Student: The target is the bacterial NGG1p interacting factor NIF3, possibly a single domain of it: MSRVKVVTFVPIESADKVRRALGVAGAGKIGEYSFCSYSVVGKGRFVPGANASPHIGEPGKSEVVEEERIEVVCEREDAKNVIAAMKETHPYEEVAFDIYPLFDEEDL

The starting design is a 67-residue minibinder: REEEEEEEFREEAEEVLEEVEEEIEKSGDDPKEELALLMAAYRRLKSRYPSIDFSVEDVEEFVLSLQ

The two are predicted to dock like this:
């Protein structure tokens, strides 16, 4: 039984909808609890790529966005569904997310 | 038996789709989010019951029946 932790970074205004999708997809079941997740508010930083700057005047265009780092745990076999649901509700077309393998205590 | 699997499917589908209906109410009339929630539930149920024949439209109809 392997589990994974899925982590994604979501603008604050979209965090609730992404959390709902993760839970409906089956992530966040811990014993008798469902829809479990953890998150922290922070700052996402990026510079938009593909500087198609046909005109001058877009120098140093760093973006800072208030985001939630959302973490959920799910069974590895459910991860594709969880990630699909996350992407379908995430506001960005290019979604930042990570998948971490987890040890089970029983295997230690 | 197949009848037992179908009964298990119906029971789990009721639980999952009640969750979906509750979460759709929280979405605030966002059709794109509602579709994503329906799709998430569909894939979850299809993964667990691959031999049960049902469609996304069946999931949507079930959720509407809960309202």
């Amino acid at each position: 039984m392997s589990r994974v932790k899925v982590v994604t970074f979501v603008p604050i205004e979209s965090a609730d909808k992404v959390r709902r999708a993760l839970g409906v997809a089956g992530a966040g079941k811990i014993g008798e609890y469902s829809f479990c997740s953890y998150s922290v508010v922070g700052k996402g930083r990026f510079v938009p790529g593909a500087n198609a700057s046909p005109h001058i005047g877009e120098p140093g265009k760093s973006e800072v966005v208030e985001e939630e780092r959302i973490e959920v745990v799910c069974e590895r076999e459910d991860a594709k569904n969880v990630i699909a649901a996350m992407k379908e509700t995430h506001p960005y077309e290019e979604v930042a997310f990570d998948i971490y393998p987890l040890f089970d205590e029983e295997d230690l | 038996r197949e009848e037992e699997e179908e009964e298990e499917f119906r029971e789990e589908a009721e639980e999952v789709l009640e969750e979906v209906e509750e979460e759709i109410e929280k979405s605030g009339d966002d059709p794109k989010e509602e579709l994503a929630l329906l799709m998430a539930a569909y894939r979850r149920l299809k993964s667990r019951y691959p031999s049960i024949d049902f469609s996304v439209e069946d999931v949507e109809e079930f959720v509407l029946s809960l309202q």

Where do they meet?

Tutor: The target offers a mostly helical surface, with a hydrophobic patch at A21, V24 and A25 bordered by K17, R20, N81, E88 and the loop residues G26, K29 and F35. The binder meets it with E19, V20, E23 and K26 on helix 1, D30 in a loop, and E33, L37, A40, R43 and R44 on helix 2. All structures and effects on binding here are computed predictions, not measurements.

Student: What does V20A, in the binder's first helix, do?

Tutor: Predicted affinity increases greatly, and this mutant becomes the incumbent, the design that further substitutions build on. The binder's V20 rests against the target's V24, whereas alanine only grazes it. Since less contact does better, valine may be crowding the interface, with alanine letting the helices settle more comfortably.

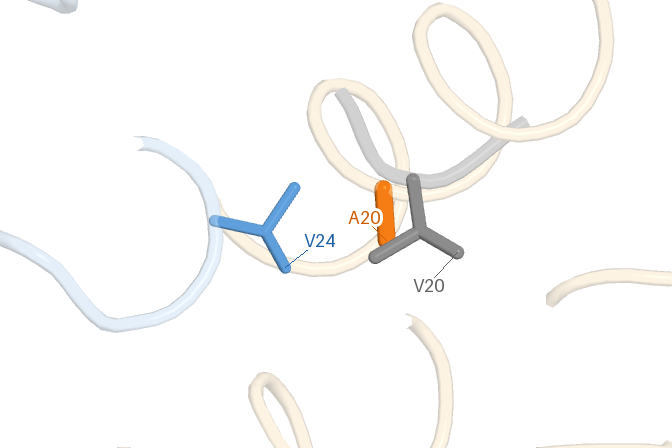
V20A beside the target's V24, with the old side chain gray, the new one orange and the target blue. Throughout, dashed lines are the polar contacts of just the one model drawn; only those that persist from model to model count as bonds in the text.

Student: And A36L, in helix 2?

Tutor: It is expected to reduce affinity, so A36 stays. Alanine hardly reaches the target's E88 and T89, while leucine presses against both. A bulky hydrocarbon is probably a poor partner for these polar side chains, displacing their water without offering hydrogen bonds.

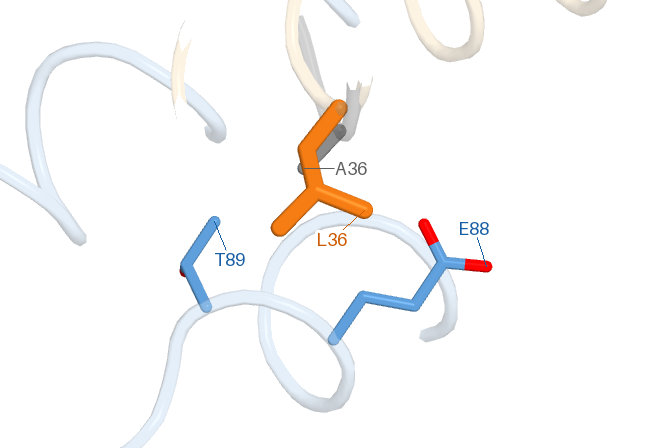
A36L with the target's E88 and T89.

Student: What happens with R44W, further along that helix?

Tutor: That is predicted to weaken binding sharply, and it is dropped. The binder's R44 donates a hydrogen bond to the backbone of the target's V24 and lies along A25 and G26, albeit near the positive K29. Tryptophan keeps only the A25 contact. Its rigid ring apparently cannot replace arginine's flexible stem and polar tip, even though it removes the like charge.

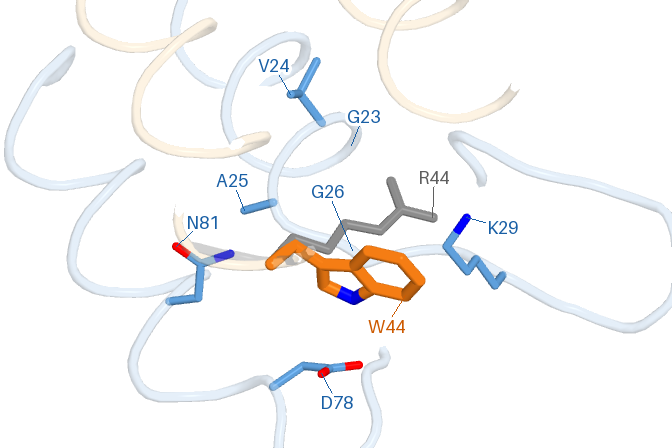
R44W with the target's V24, A25, G26 and K29.

Student: How about F62K, in helix 3?

Tutor: It is predicted to be neutral, so the incumbent stands. Neither phenylalanine nor lysine makes lasting contact with the target, which likely explains why so large a chemical change matters so little.

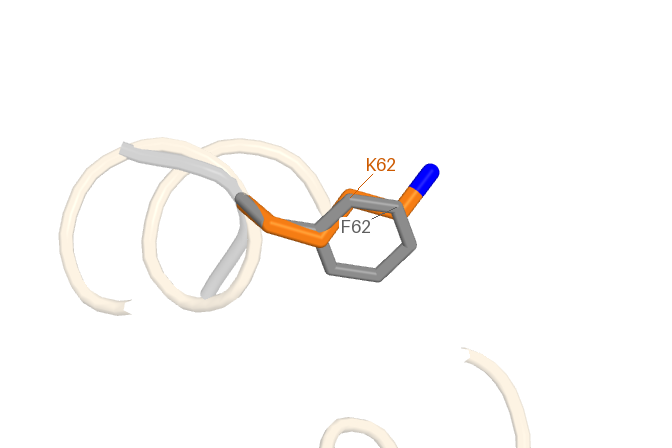
F62K, with no target residue near enough to draw.

Student: Back on helix 1, what about E23A?

Tutor: This substitution is expected to enhance affinity, and it joins V20A in the incumbent. Glutamate lies against the target's R20, V24 and F35, while alanine retains only R20. On helix 2, the binder's R43 and the backbone of its A40 gain hydrogen bonds to the target's N81. Plausibly, a carboxylate is costly to bury against V24 and F35, and a methyl group avoids that cost.

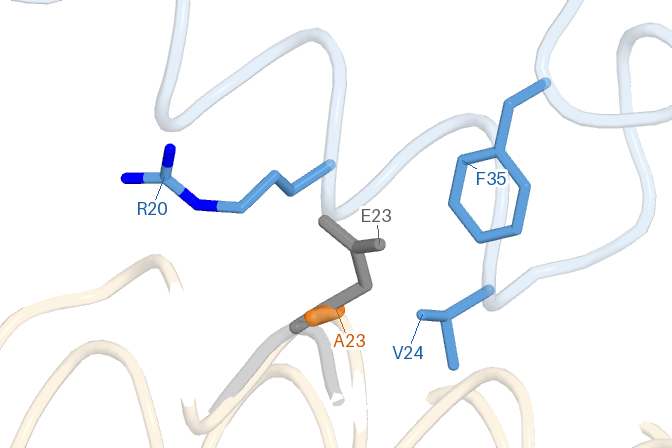
E23A with the target's R20, V24 and F35.

Student: What does S27A do, one turn further on?

Tutor: Predicted affinity is essentially unchanged, and S27 remains. Either residue just brushes the target's R20, so the hydroxyl seems to add little. The recently gained hydrogen bonds to the target's N81 give way to packing and a backbone hydrogen bond involving the binder's R43.

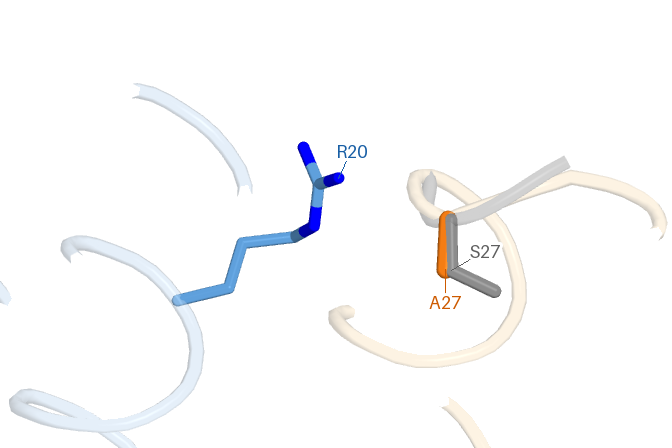
S27A beside the target's R20.

Student: And E19D, earlier in helix 1?

Tutor: It ranks level with the incumbent and is not kept. The binder's E19 forms a salt bridge with the target's K29 and leans on F35. The shorter aspartate keeps F35 but loses the bridge. The binder's R44 also no longer sits close to K29, so the effects might offset each other, or the bridge may be worth little.

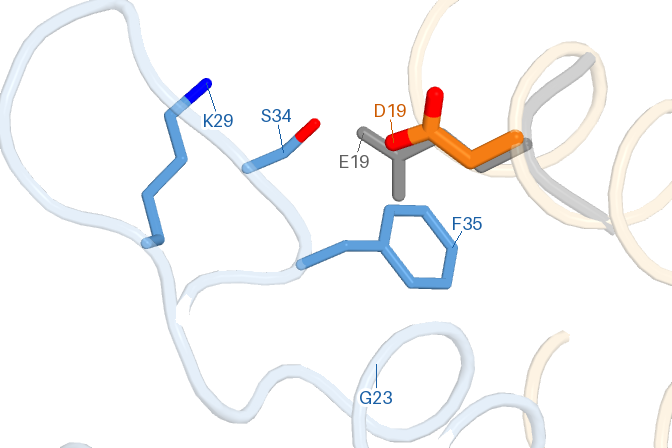
E19D with the target's K29, S34 and F35.

Student: How does A40I, in helix 2, fare?

Tutor: It is predicted to be neutral, so alanine stays. A40 sits on the target's V24 and A25, and isoleucine extends that hydrophobic contact to A21 and A85. However, the target's N81 loses its hydrogen bonds to this backbone position and to the binder's R43. There seems to be room for isoleucine, but no net reward.

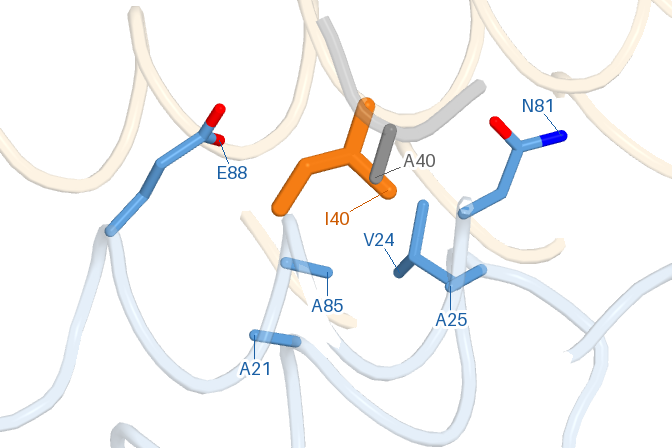
A40I with the target's A21, V24, A25, N81 and A85.

Student: What about S55T, in a binder loop?

Tutor: The mutant ranks about the same and is set aside. Neither serine nor threonine steadily touches the target. The hydrogen bonds from the binder's A40 and R43 to the target's N81 vanish here too, for no evident local reason, which suggests that they come and go at little cost.

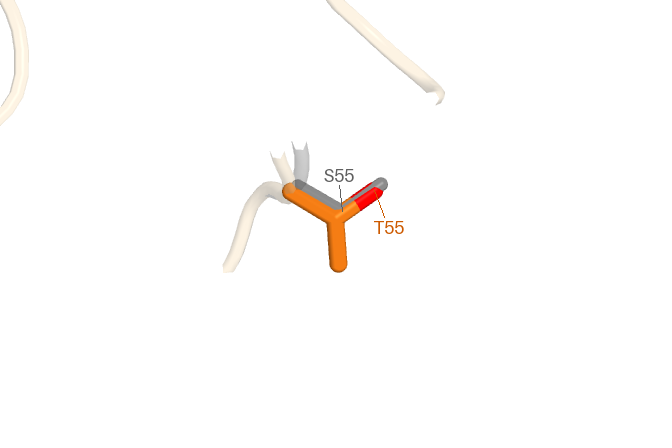
S55T, with no target residue within drawing distance.

Student: And A41G, in helix 2?

Tutor: Predicted affinity decreases, so the incumbent keeps A41. Both residues only skim the target's V24, and the contacts do not explain the loss. Glycine's flexibility may destabilize the helix that carries much of the interface.

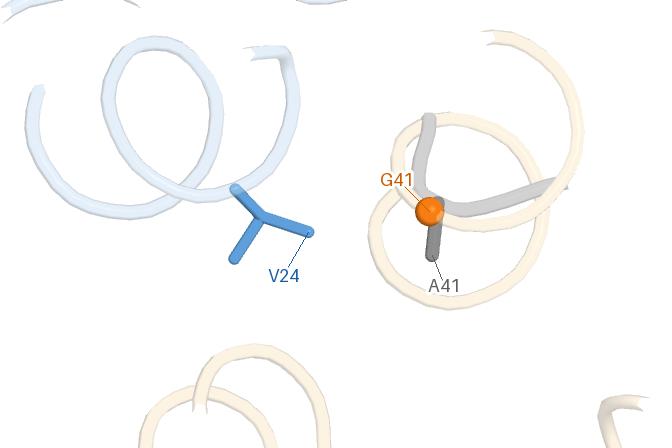
A41G beside the target's V24.

Student: What does the charge reversal R44E do?

Tutor: It is predicted to be strongly deleterious and is discarded. This mutant has no reliable modelled placement on the target, so its contacts are unknown. Glutamate might seem a match for the target's K29, but it cannot donate arginine's hydrogen bond to the V24 backbone, which may be part of the problem.

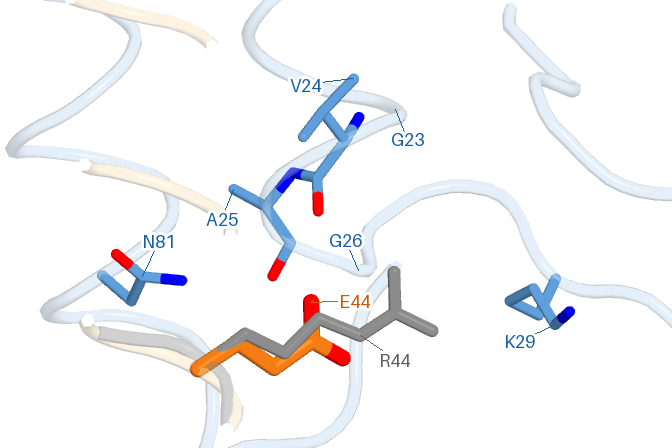
R44E laid onto the incumbent's pose, with the target's V24, A25, G26 and K29.

Student: And R44M?

Tutor: It ranks far worse, and arginine stays. Methionine makes only glancing contact with the target's A25 and N81, giving up the V24 hydrogen bond and the close fit along A25 and G26. A flexible hydrophobic chain alone appears insufficient.

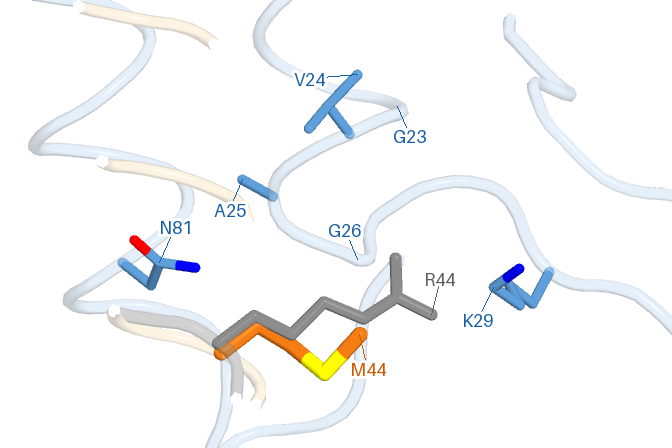
R44M with the target's V24, A25, G26 and N81.

Student: What about R44Q?

Tutor: This is expected to reduce affinity greatly, so it is not adopted. Glutamine does hydrogen bond to the target's V24 backbone, and the binder's E19 gains a hydrogen bond to the target's S34, but the packing against A25 and G26 is gone. The backbone bond is thus apparently not enough. Arginine probably succeeds by combining it with reach and packing, and its charge may contribute too.

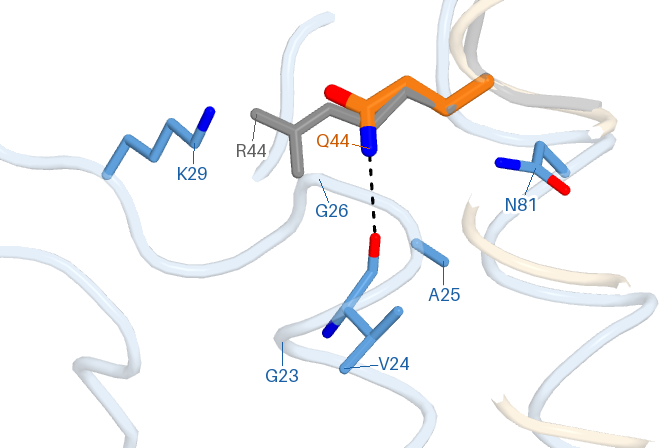
R44Q with the target's V24, A25, G26 and K29.

Student: Returning to helix 1, how does E19A do?

Tutor: Predicted affinity holds steady, and the incumbent is unchanged. Alanine still touches the target's F35 but cannot pair with K29. That supports the idea that this salt bridge contributes little.

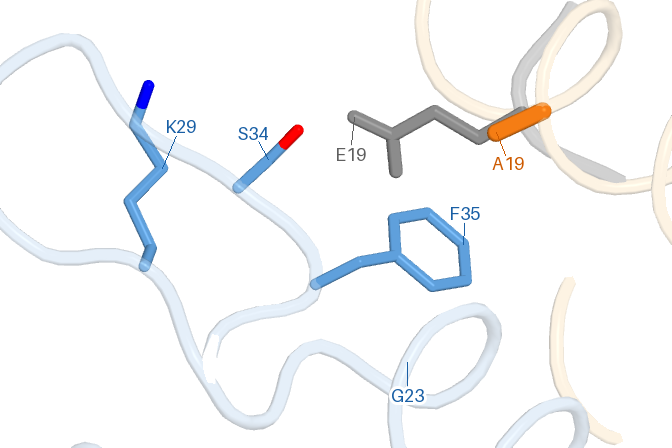
E19A with the target's K29, S34 and F35.

Student: And A40Q, on helix 2?

Tutor: It is predicted to weaken binding severely and is rejected. Glutamine contacts the target's A21 and A85 instead of V24 and A25. The binder's L37 loses its hold on A21, and the hydrogen bonds to the target's N81 disappear. Neutral mutants also lose those bonds, so the likelier cause is a longer, polar side chain disrupting the hydrophobic patch.

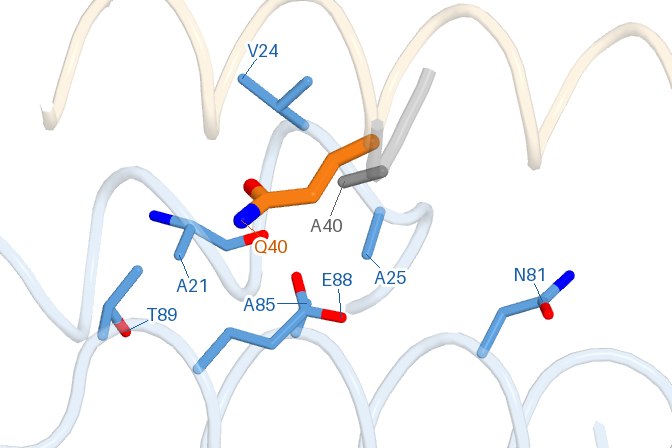
A40Q with the target's A21, V24, A25 and A85.

Student: What happens with E19K?

Tutor: The substitution is predicted to be neutral, and E19 stays. Lysine keeps the contact with the target's F35 and loses the K29 salt bridge, while the binder's R44 is no longer near K29. With negative, uncharged and positive residues faring alike, charge seems unimportant at this position.

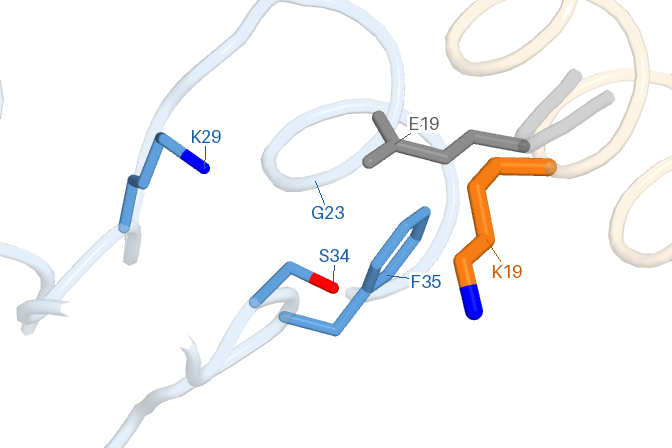
E19K with the target's K29, S34 and F35.

Student: How about A40Y?

Tutor: Predicted affinity decreases steeply, so A40 is retained. Tyrosine keeps the target's V24 and A25, adds A21, A85, E88 and T89, and hydrogen bonds to E88. The existing bonds to N81 are replaced by a backbone bond involving the binder's R43, and its R44 gains one to the target's G23 backbone. These richer contacts do not explain the loss, though the ring may be too large to fit without strain.

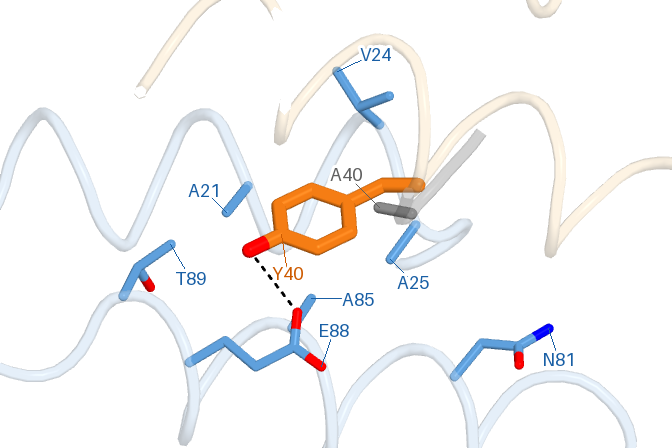
A40Y with the target's A21, V24, A25, A85, E88 and T89.

Student: Which design is best overall?

Tutor: The one carrying V20A and E23A, which ranks far better than the start and has a confidently predicted interface: REEEEEEEFREEAEEVLEEAEEAIEKSGDDPKEELALLMAAYRRLKSRYPSIDFSVEDVEEFVLSLQ

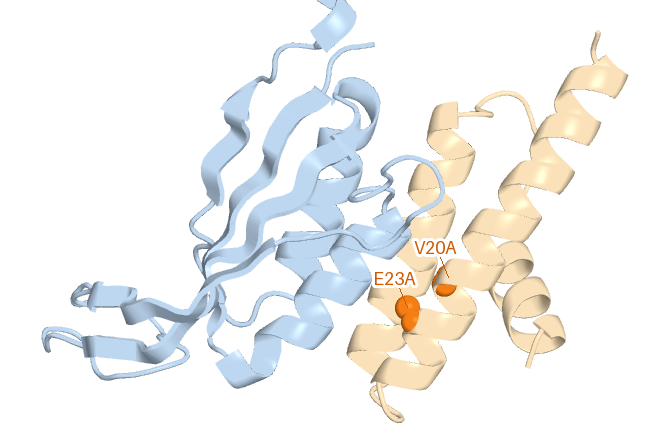
The final complex, with the target pale blue, the binder pale orange and the side chains from V20A and E23A as orange spheres.

Student: So what does this target want from a binder?

Tutor: The predictions favor a helix laid closely over the target's A21, V24 and A25. The binder's L37 supplies hydrophobic packing there, and position 40 suits a nonpolar residue of modest size, alanine or isoleucine. The clearest preference is for arginine at 44, which bonds to the target's V24 backbone while lying along A25 and G26. Around this core, the binder's E33, R43 and R48 form modelled salt bridges with the target's R20, E88 and D78 respectively, though no mutant tests these residues or L37.

On helix 1, the predictions favor small side chains, with alanine at both 20 and 23, while position 19 tolerates either charge or none. They disfavor leucine at 36, glycine at 41, long polar or large aromatic residues at 40, and every replacement tried at 44. On this surface, a comfortable fit appears to matter more to predicted affinity than added contacts.